Student: The target is a VapC family toxin from a type II toxin-antitoxin system of Lichenihabitans, possibly just one domain of the protein.

Its sequence is: MKAVLIDTHALAWGLYASRRLSNVARTTIGEAENVFVSPASLYEMAHKVRLGKWPEMAPFLPNLIDELVEQGIEMVQLDAKICVLAGSMAWPHRDPFDRLLATTALSHAVPIVSADSIFDGIVSRIW

The starting minibinder, 87 residues long, is: MSKIEEIREKIKELDESAEDLYKFIKKAFASGKERSAKRFTKLQKKNISITYNWLKEKAEEAGSEELVKKAEELGEKWKKLFEKLLQ

Folding the sequences together gives this model.
Amino acid sequence: MKAVLIDTHALAWGLYASRRLSNVARTTIGEAENVFVSPASLYEMAHKVRLGKWPEMAPFLPNLIDELVEQGIEMVQLDAKICVLAGSMAWPHRDPFDRLLATTALSHAVPIVSADSIFDGIVSRIW
Amino acid sequence: MSKIEEIREKIKELDESAEDLYKFIKKAFASGKERSAKRFTKLQKKNISITYNWLKEKAEEAGSEELVKKAEELGEKWKKLFEKLLQ
């Protein structure tokens, strides 16, 4: 597998060693030549921690970017074209983070590593 | 679920996750993927330590000496086990 985009939950589950990260996802992330993450996922994590909705991520936030670099994960650009396409895309799913992730995966022509079957039919999904 | 019971469950879940990771890493070493297995082991040891230290802090805040000791014991257990994989 040459390149993959990791969704927000899969990234978090890898960081705090959750059993929710599938063995397929773990192997895929470890064997990919390039592992991408979107700034939208970083915002989602920080936002939910601030609201008290994701306490398991709290200890990782202070050094999150350094940890991603250490793991060889690349933070891809969230450019204006991706944002406009995500907001406009003919897809009934309303979650703006998922729409930004789907559009990012399409723009880079890569599958998404995600437990969420909502991505099926929009982008190639690995789980 | 009370705050103490939530912390207890998370401590148990991390122990189970660490065991799953340990078995996965041993298979990687057995299949000859030594360099990548060593790098992965170092990262997981660090991340598991971070999470157990966080759970210990939550147990201290909740006033449970029992759970403080449990998080310390399991954190040290997995630190030592993962260190042996690196030798």
């Amino acid at each position: 597998m040459k390149a993959v985009l990791i969704d927000t939950h899969a990234l978090a589950w890898g960081l705090y060693a959750s059993r929710r990260l599938s063995n397929v996802a773990r192997t895929t992330i470890g064997e990919a030549e390039n592992v991408f993450v979107s700034p939208a996922s970083l915002y989602e994590m920080a936002h939910k921690v601030r609201l008290g909705k994701w306490p398991e991520m709290a200890p990782f936030l202070p050094n999150l970017i350094d940890e991603l670099v250490e793991q060889g994960i690349e933070m891809v650009q969230l450019d204006a074209k991706i944002c406009v396409l995500a907001g406009s895309m003919a897809w009934p799913h309303r979650d703006p983070f998922d729409r930004l992730l789907a559009t990012t995966a399409l723009s880079h022509a890569v599958p998404i590593v995600s437990a969420d079957s909502i991505f099926d039919g929009i982008v190639s999904r690995i789980w | 679920m009370s705050k103490i019971e939530e912390i207890r469950e998370k401590i148990k879940e991390l122990d189970e996750s660490a065991e799953d990771l340990y078995k996965f890493i041993k298979k990687a070493f057995a299949s000859g993927k030594e360099r990548s297995a060593k790098r992965f082991t170092k990262l997981q040891k660090k991340n598991i330590s971070i999470t157990y230290n966080w759970l210990k802090e939550k147990a201290e805040e909740a006033g449970s000496e029992e759970l403080v000791k449990k998080a310390e014991e399991l954190g040290e257990k997995w630190k030592k086990l993962f260190e042996k994989l690196l030798q």

Which part of the target are we looking at?

Tutor: A mostly helical surface that takes in the target's G14 to R19, N23 to E31, P55 to F60 and E67 to Q71. All structures and binding effects here come from a computer model, and none is measured.

Student: What happens with F40L+L43N, in the binder's second helix?

Tutor: The pair is predicted to be strongly advantageous and becomes the best design so far. The starting design has no reliable placement on the target, whereas now the binder's L40 rests against the target's R26 and its N43 against the target's Q71. A smaller side chain at 40 may fit more easily, and an amide at 43 may suit its polar neighbor, but neither mutation can be credited alone.

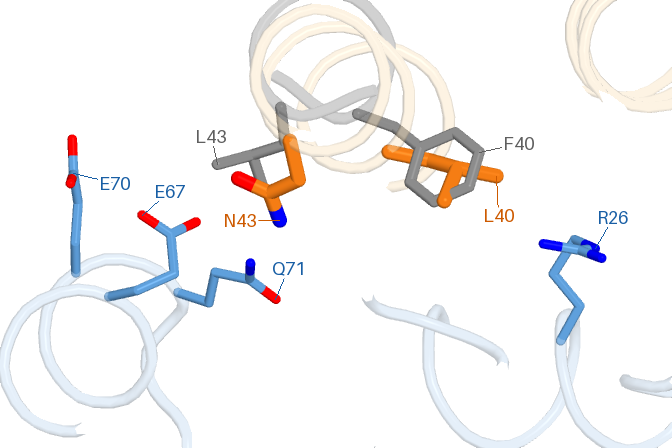
F40L+L43N near the target's R26, E67, E70 and Q71, with old side chains gray, new ones orange and target residues blue. The close-ups each come from a single predicted structure, whose polar contacts are dashed; some don't hold up in repeat predictions, and the text doesn't count them.

Student: And D20E, in the first helix?

Tutor: It is predicted to be tolerated, with no real gain, so D20 stays. The binder's aspartate forms a salt bridge with the target's R19. Glutamate keeps that bridge and adds some packing against the arginine, so either acid seems to serve.

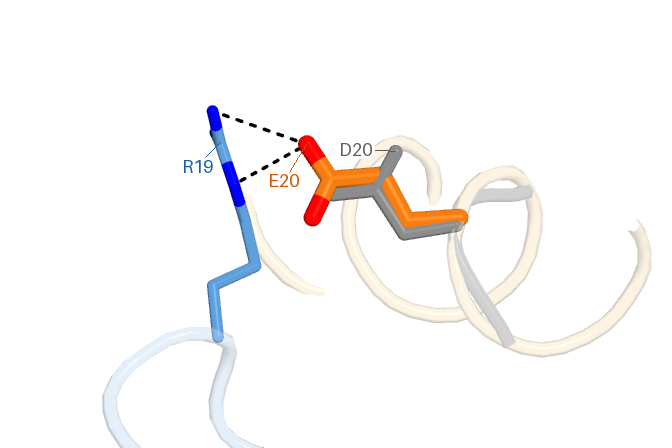
D20E beside the target's R19.

Student: How does L21M+K46Q fare?

Tutor: The calculation strongly disfavors it, and it is dropped. In the binder's first helix, M21 lies against the target's R26 as L21 does. In the second, K46 forms salt bridges with the target's E67 and E70, while Q46 offers only a hydrogen bond to E67. Losing a positive charge beside two acids is a plausible cause, though L21M may contribute. The binder's Q44 also loses its hydrogen bond to the target's G14 backbone, and new contacts around the target's G30 evidently don't compensate.

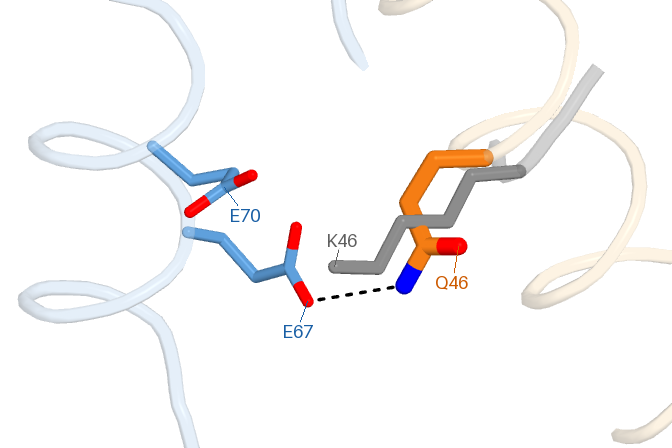
K46Q with the target's E67 and E70.

Student: What about L14I, in the first helix?

Tutor: L14I is predicted to be damaging, so leucine is kept. Both side chains only graze the target's Y16 and A17, but the binder's N47 loses its hydrogen bond to the backbone of the target's L15. Isoleucine branches close to the main chain and may shift how the helices sit together.

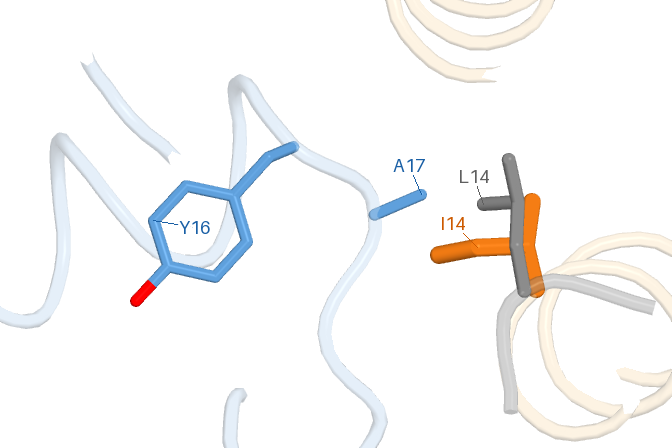
L14I next to the target's Y16 and A17.

Student: What does D20S do?

Tutor: It is predicted to be very damaging and is discarded. The salt bridge to the target's R19 disappears, and the short, neutral serine finds no lasting contact. Since glutamate is tolerated here, the position appears to need an acid within reach of that arginine.

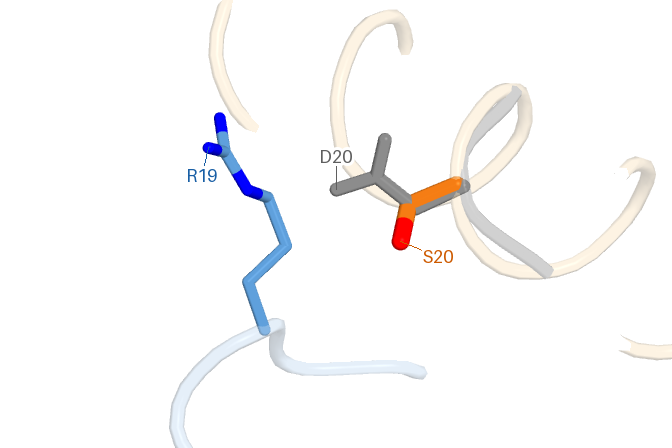
D20S and the target's R19.

Student: And E16D+Q44K, one mutation in each helix?

Tutor: This mutant is heavily disfavored by the calculation, so neither mutation is kept. The binder's D16 still pairs with the target's R19, and its K44 still hydrogen-bonds to the target's G14 backbone. The losses lie elsewhere: the binder's F24 no longer packs against the target's N23, nor its K46 against the target's E67. A shorter acid or an added positive charge could shift the fit, but the two effects can't be separated.

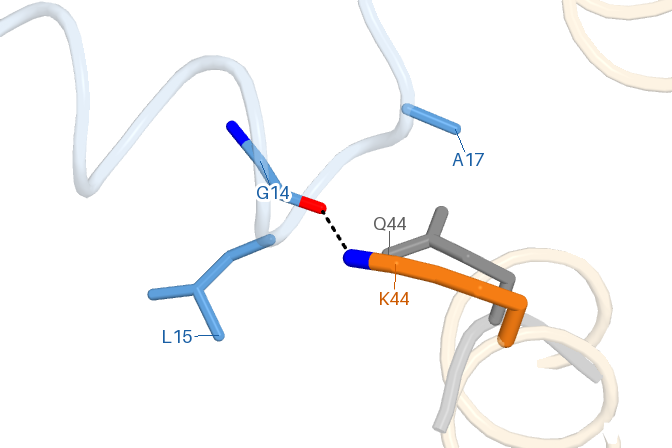
Q44K near the target's G14, L15 and A17.

Student: How about I50F, in the second helix?

Tutor: The prediction is that it is severely damaging, and I50 stays. The binder's isoleucine sits against the target's P59 and F60, a nonpolar patch. With phenylalanine, the model can no longer place the binder reliably. The ring is probably too large or the wrong shape, even though it is hydrophobic too.

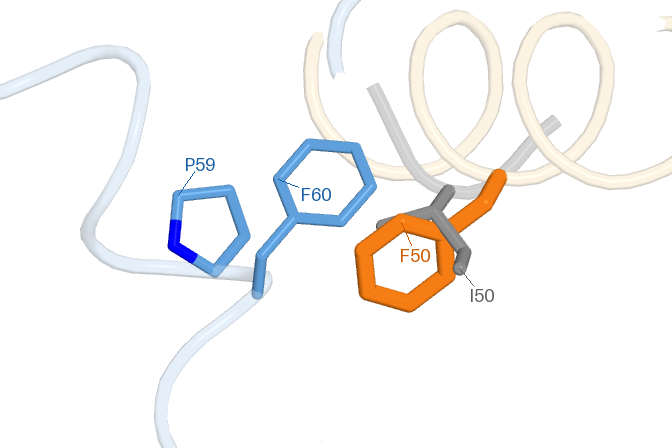
I50F at the target's P59 and F60.

Student: What comes of S17D, in the first helix?

Tutor: S17D is favored by the calculation and joins the best design so far. The binder's serine hydrogen-bonds to the backbone of the target's A17 and touches its R19. Aspartate gives up that hydrogen bond, but packs against the target's S18 and R19 and forms a salt bridge with the arginine. R19 now has three binder acids around it, E16, D17 and D20, which likely explains the gain. The binder's K10 also comes against the target's E56.

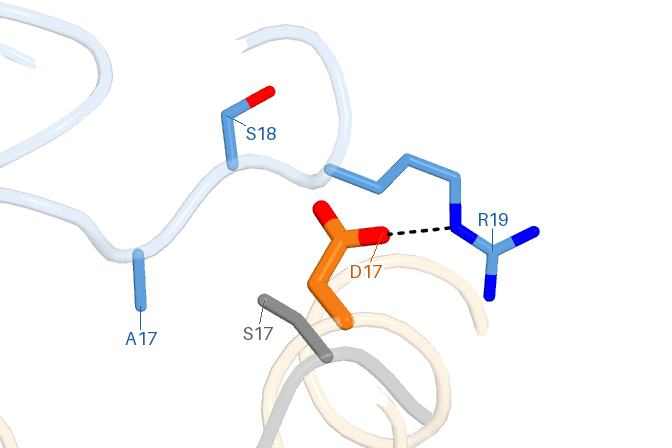
S17D with the target's A17, S18 and R19.

Student: And T51S, in the second helix?

Tutor: It is predicted to be advantageous and is carried forward. Threonine and serine both just brush the target's Y16 and F60. Elsewhere, the binder's I48 gains packing on the target's A17, while its K10 loses packing on the target's E56, and its S36 and R39 lose contact with the target's G30. Removing a methyl group may let the helix settle differently, but these mixed changes give no clear explanation.

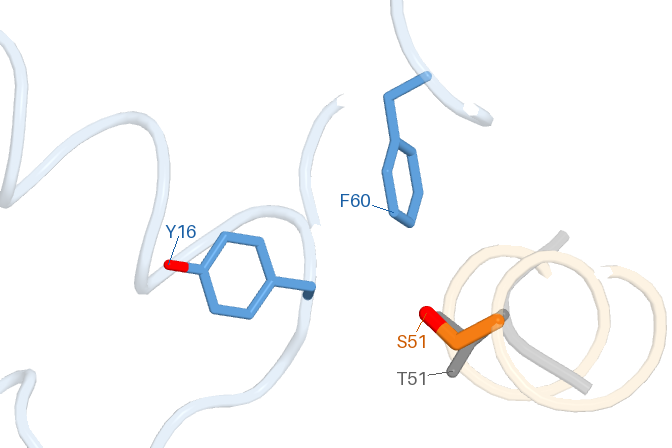
T51S near the target's Y16 and F60.

Student: What about its neighbor, with Y52R?

Tutor: The calculation disfavors that by a wide margin, so tyrosine remains. Neither residue makes steady contact with the target. The binder's I48 loses its packing on the target's A17, and its D17 touches that alanine instead. The tyrosine may support the binder's own structure, though the contacts can't establish that.

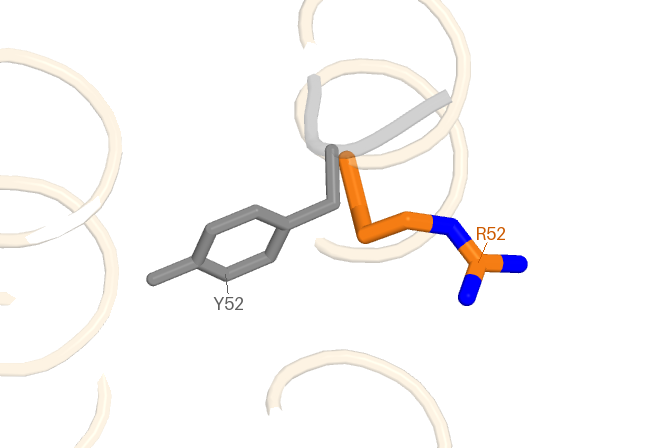
Y52R on the binder, with no target residue close enough to be drawn.

Student: How does W54L turn out?

Tutor: It is predicted to be damaging and is not adopted. From the binder's second helix, the broad tryptophan ring covers the target's P55, A58 and P59, while leucine reaches only P59. This nonpolar stretch seems to reward a large, flat side chain.

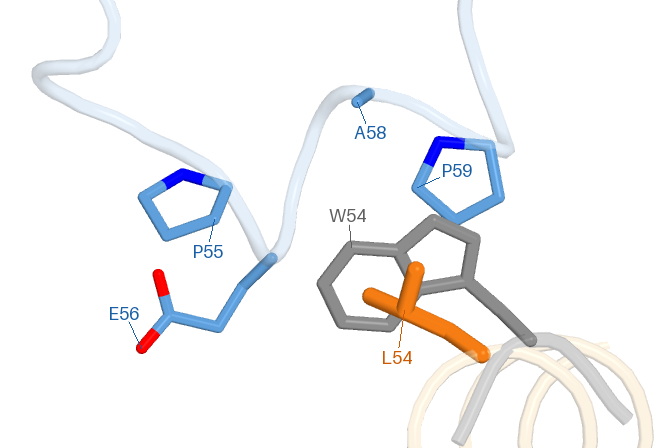
W54L beside the target's P55, E56, A58 and P59.

Student: And A28E, in the first helix?

Tutor: The calculation finds it roughly neutral, so A28 stays. Alanine has no stable contact with the target, and glutamate only skims the target's T27. The binder's S36 regains packing on the target's G30, to no clear benefit. Position 28 looks like the rim of the interface, with room for a longer side chain.

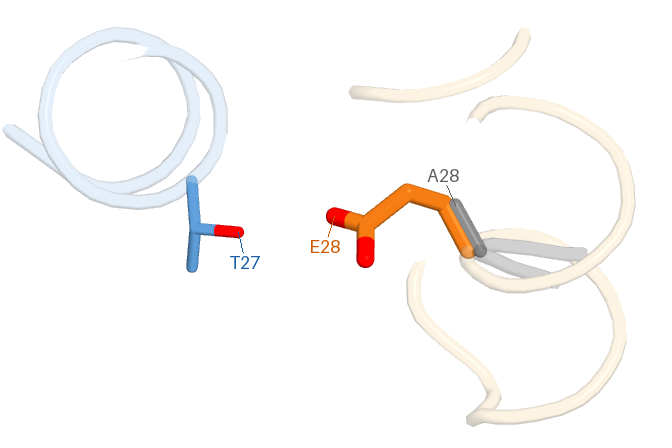
A28E near the target's T27.

Student: What happens with I25V+L40F?

Tutor: Together they are predicted to be highly damaging, and both are rejected. Neither binder position holds a steady target contact in the best design so far or in this mutant, so the contacts don't explain it. Restoring the starting phenylalanine at 40 may crowd the binder, or valine may weaken the packing of its first helix.

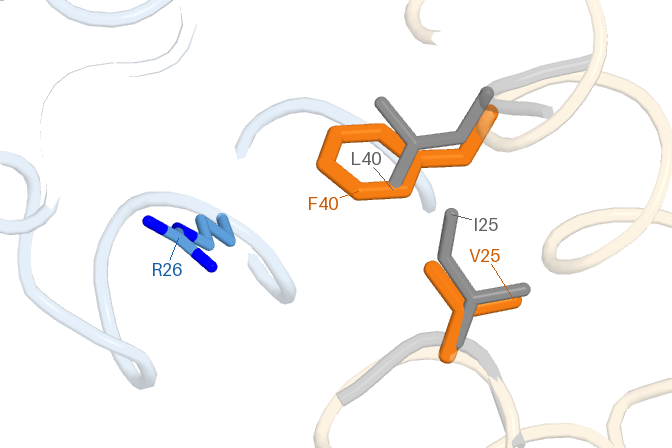
I25V+L40F, with the target's R26.

Student: What about K33L, in the loop between those helices?

Tutor: K33L is predicted to be tolerated, without improving on the best design so far, which keeps lysine. The binder's K33 packs and forms a salt bridge with the target's E31, which leucine hardly reaches. Meanwhile the binder's S36 hydrogen-bonds to E31 and packs on the target's G30, and its N47 loses packing on the target's L15. The salt bridge seems dispensable, perhaps because the serine stands in.

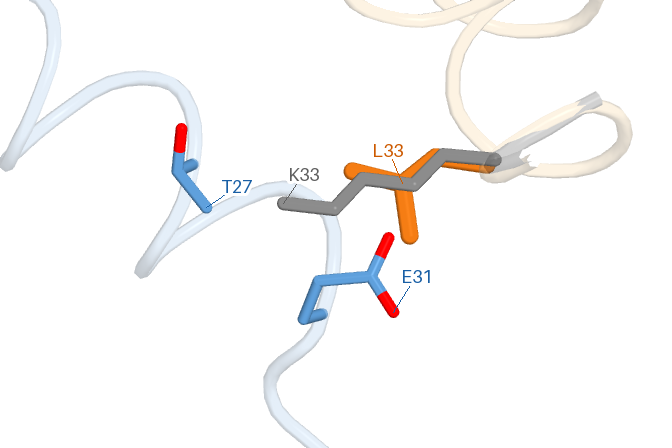
K33L with the target's T27 and E31.

Student: And F24R, in the first helix?

Tutor: It is sharply disfavored by the calculation and is set aside. The binder's phenylalanine lies against the target's N23 and R26, and with arginine there is no dependable binding arrangement. An aromatic ring can pack along an arginine side chain, whereas a second arginine may be repelled.

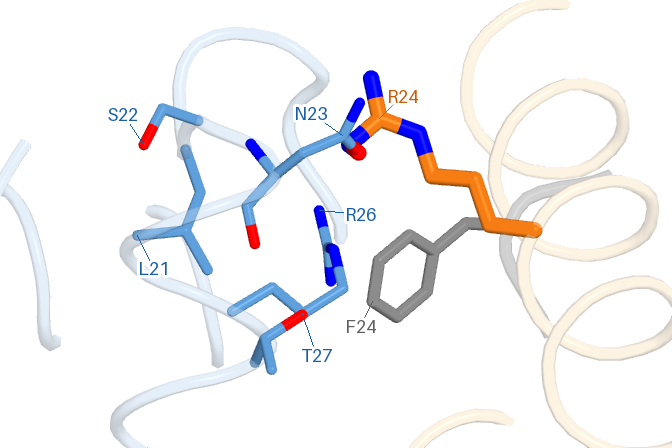
F24R near the target's N23, R26 and T27.

Student: How does F24W+Q44R do?

Tutor: This pair is predicted to be very damaging, so F24 and Q44 stay. The binder's W24 keeps the contacts with the target's N23 and R26 and adds T27. Its R44 keeps the hydrogen bond to the target's G14 backbone and also packs there. However, the binder's D20 switches its salt bridge from the target's R19 to R26. The bulkier residues may displace the binder, and either could be responsible. Extra contacts need not mean stronger predicted binding.

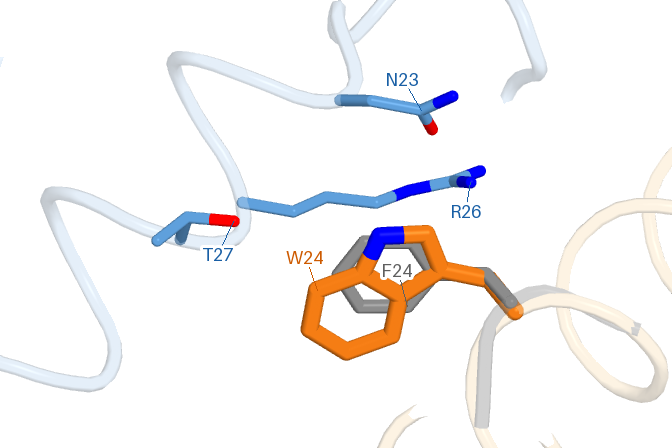
F24W with the target's N23, R26 and T27.

Student: What about Q44E on its own?

Tutor: The calculation strongly disfavors it, and glutamine is retained. The binder's E44 gains a salt bridge with the target's R26 but loses the hydrogen bond to its G14 backbone, and the binder's I48 comes off the target's A17. Glutamine's amide can donate a hydrogen bond to a backbone carbonyl, which a charged glutamate cannot. Lysine and arginine keep the bond, yet both appear in disfavored pairs, so being a donor may not be enough.

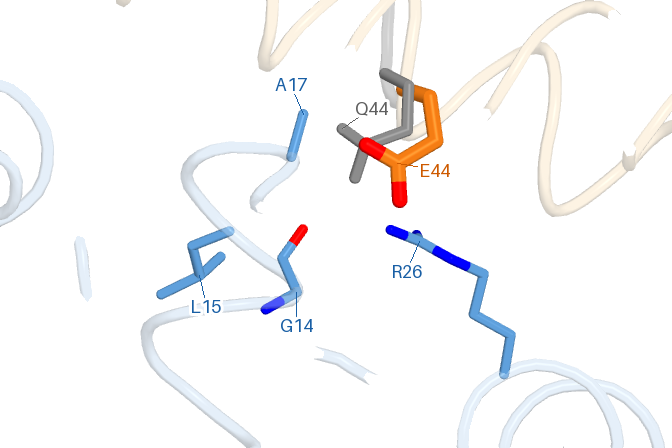
Q44E among the target's G14, L15, A17 and R26.

Student: And D17E+I50F?

Tutor: It is predicted to be severely damaging and is dropped. The binder's D17 contacts with the target's S18 and R19, and its I50 contacts with the target's P59 and F60, give way to a complex the model cannot place with confidence. I50F does that alone on an earlier design, so this says little about glutamate at 17.

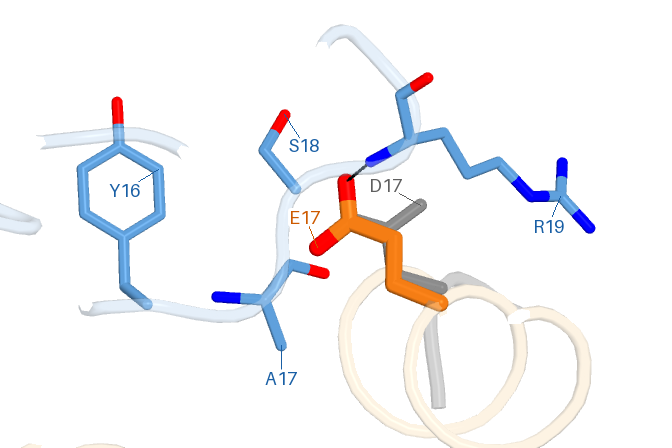
D17E beside the target's Y16, A17, S18 and R19.

Student: What does D20E do now that the binder carries D17 and S51?

Tutor: Again it is predicted to be tolerated, and D20 stays. This time the binder's E20 packs against the target's R19 without a salt bridge, while its D17 gains a hydrogen bond to that arginine's backbone. The neighboring acids may share the work, making this particular bridge less critical.

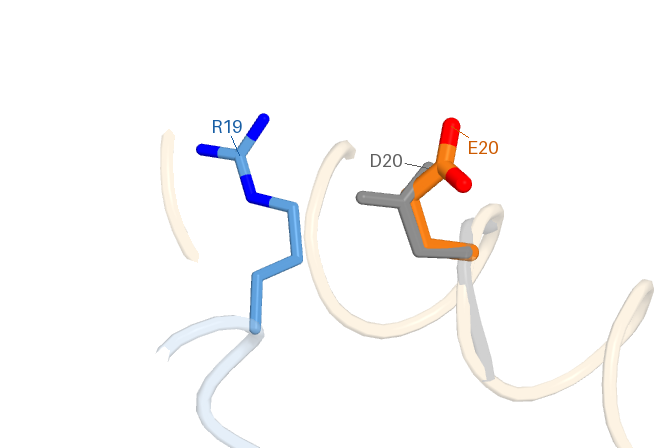
D20E with the target's R19.

Student: Which design comes out best overall?

Tutor: The one carrying S17D+F40L+L43N+T51S. It is strongly favored over the start by the calculation, and its predicted interface is confident.

Its sequence is: MSKIEEIREKIKELDEDAEDLYKFIKKAFASGKERSAKRLTKNQKKNISISYNWLKEKAEEAGSEELVKKAEELGEKWKKLFEKLLQ

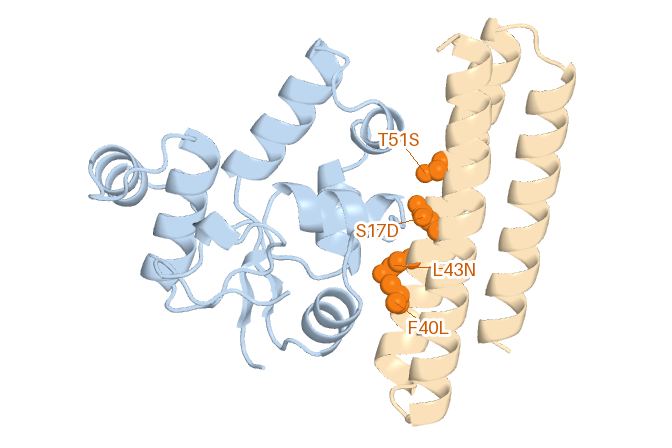
The whole final complex, with the target pale blue, the binder pale orange and side chains that differ from the start as orange spheres.

Student: So what does this target want from a binder?

Tutor: The predictions favor acids around the target's R19, supplied by the binder's E16, D17 and D20, with glutamate also acceptable at 20. They favor nonpolar cover for the target's P55 to F60, with isoleucine at binder position 50 and a broad tryptophan at 54. The binder's F24 suits the target's N23 and R26, and its neutral amides Q44 and N47 hydrogen-bond to the target's backbone at G14 and L15.

The binder's K46 complements the target's E67 and E70, though the evidence comes from a double mutant, as it does for L40 and N43. Serine is preferred to threonine at 51, and positions 28 and 33 have some freedom.

On the binder, the predictions argue against serine at 20, arginine at 24, glutamate at 44, phenylalanine at 50 and leucine at 54. They also favor keeping L14 and Y52, which matter despite having little or no contact with the target.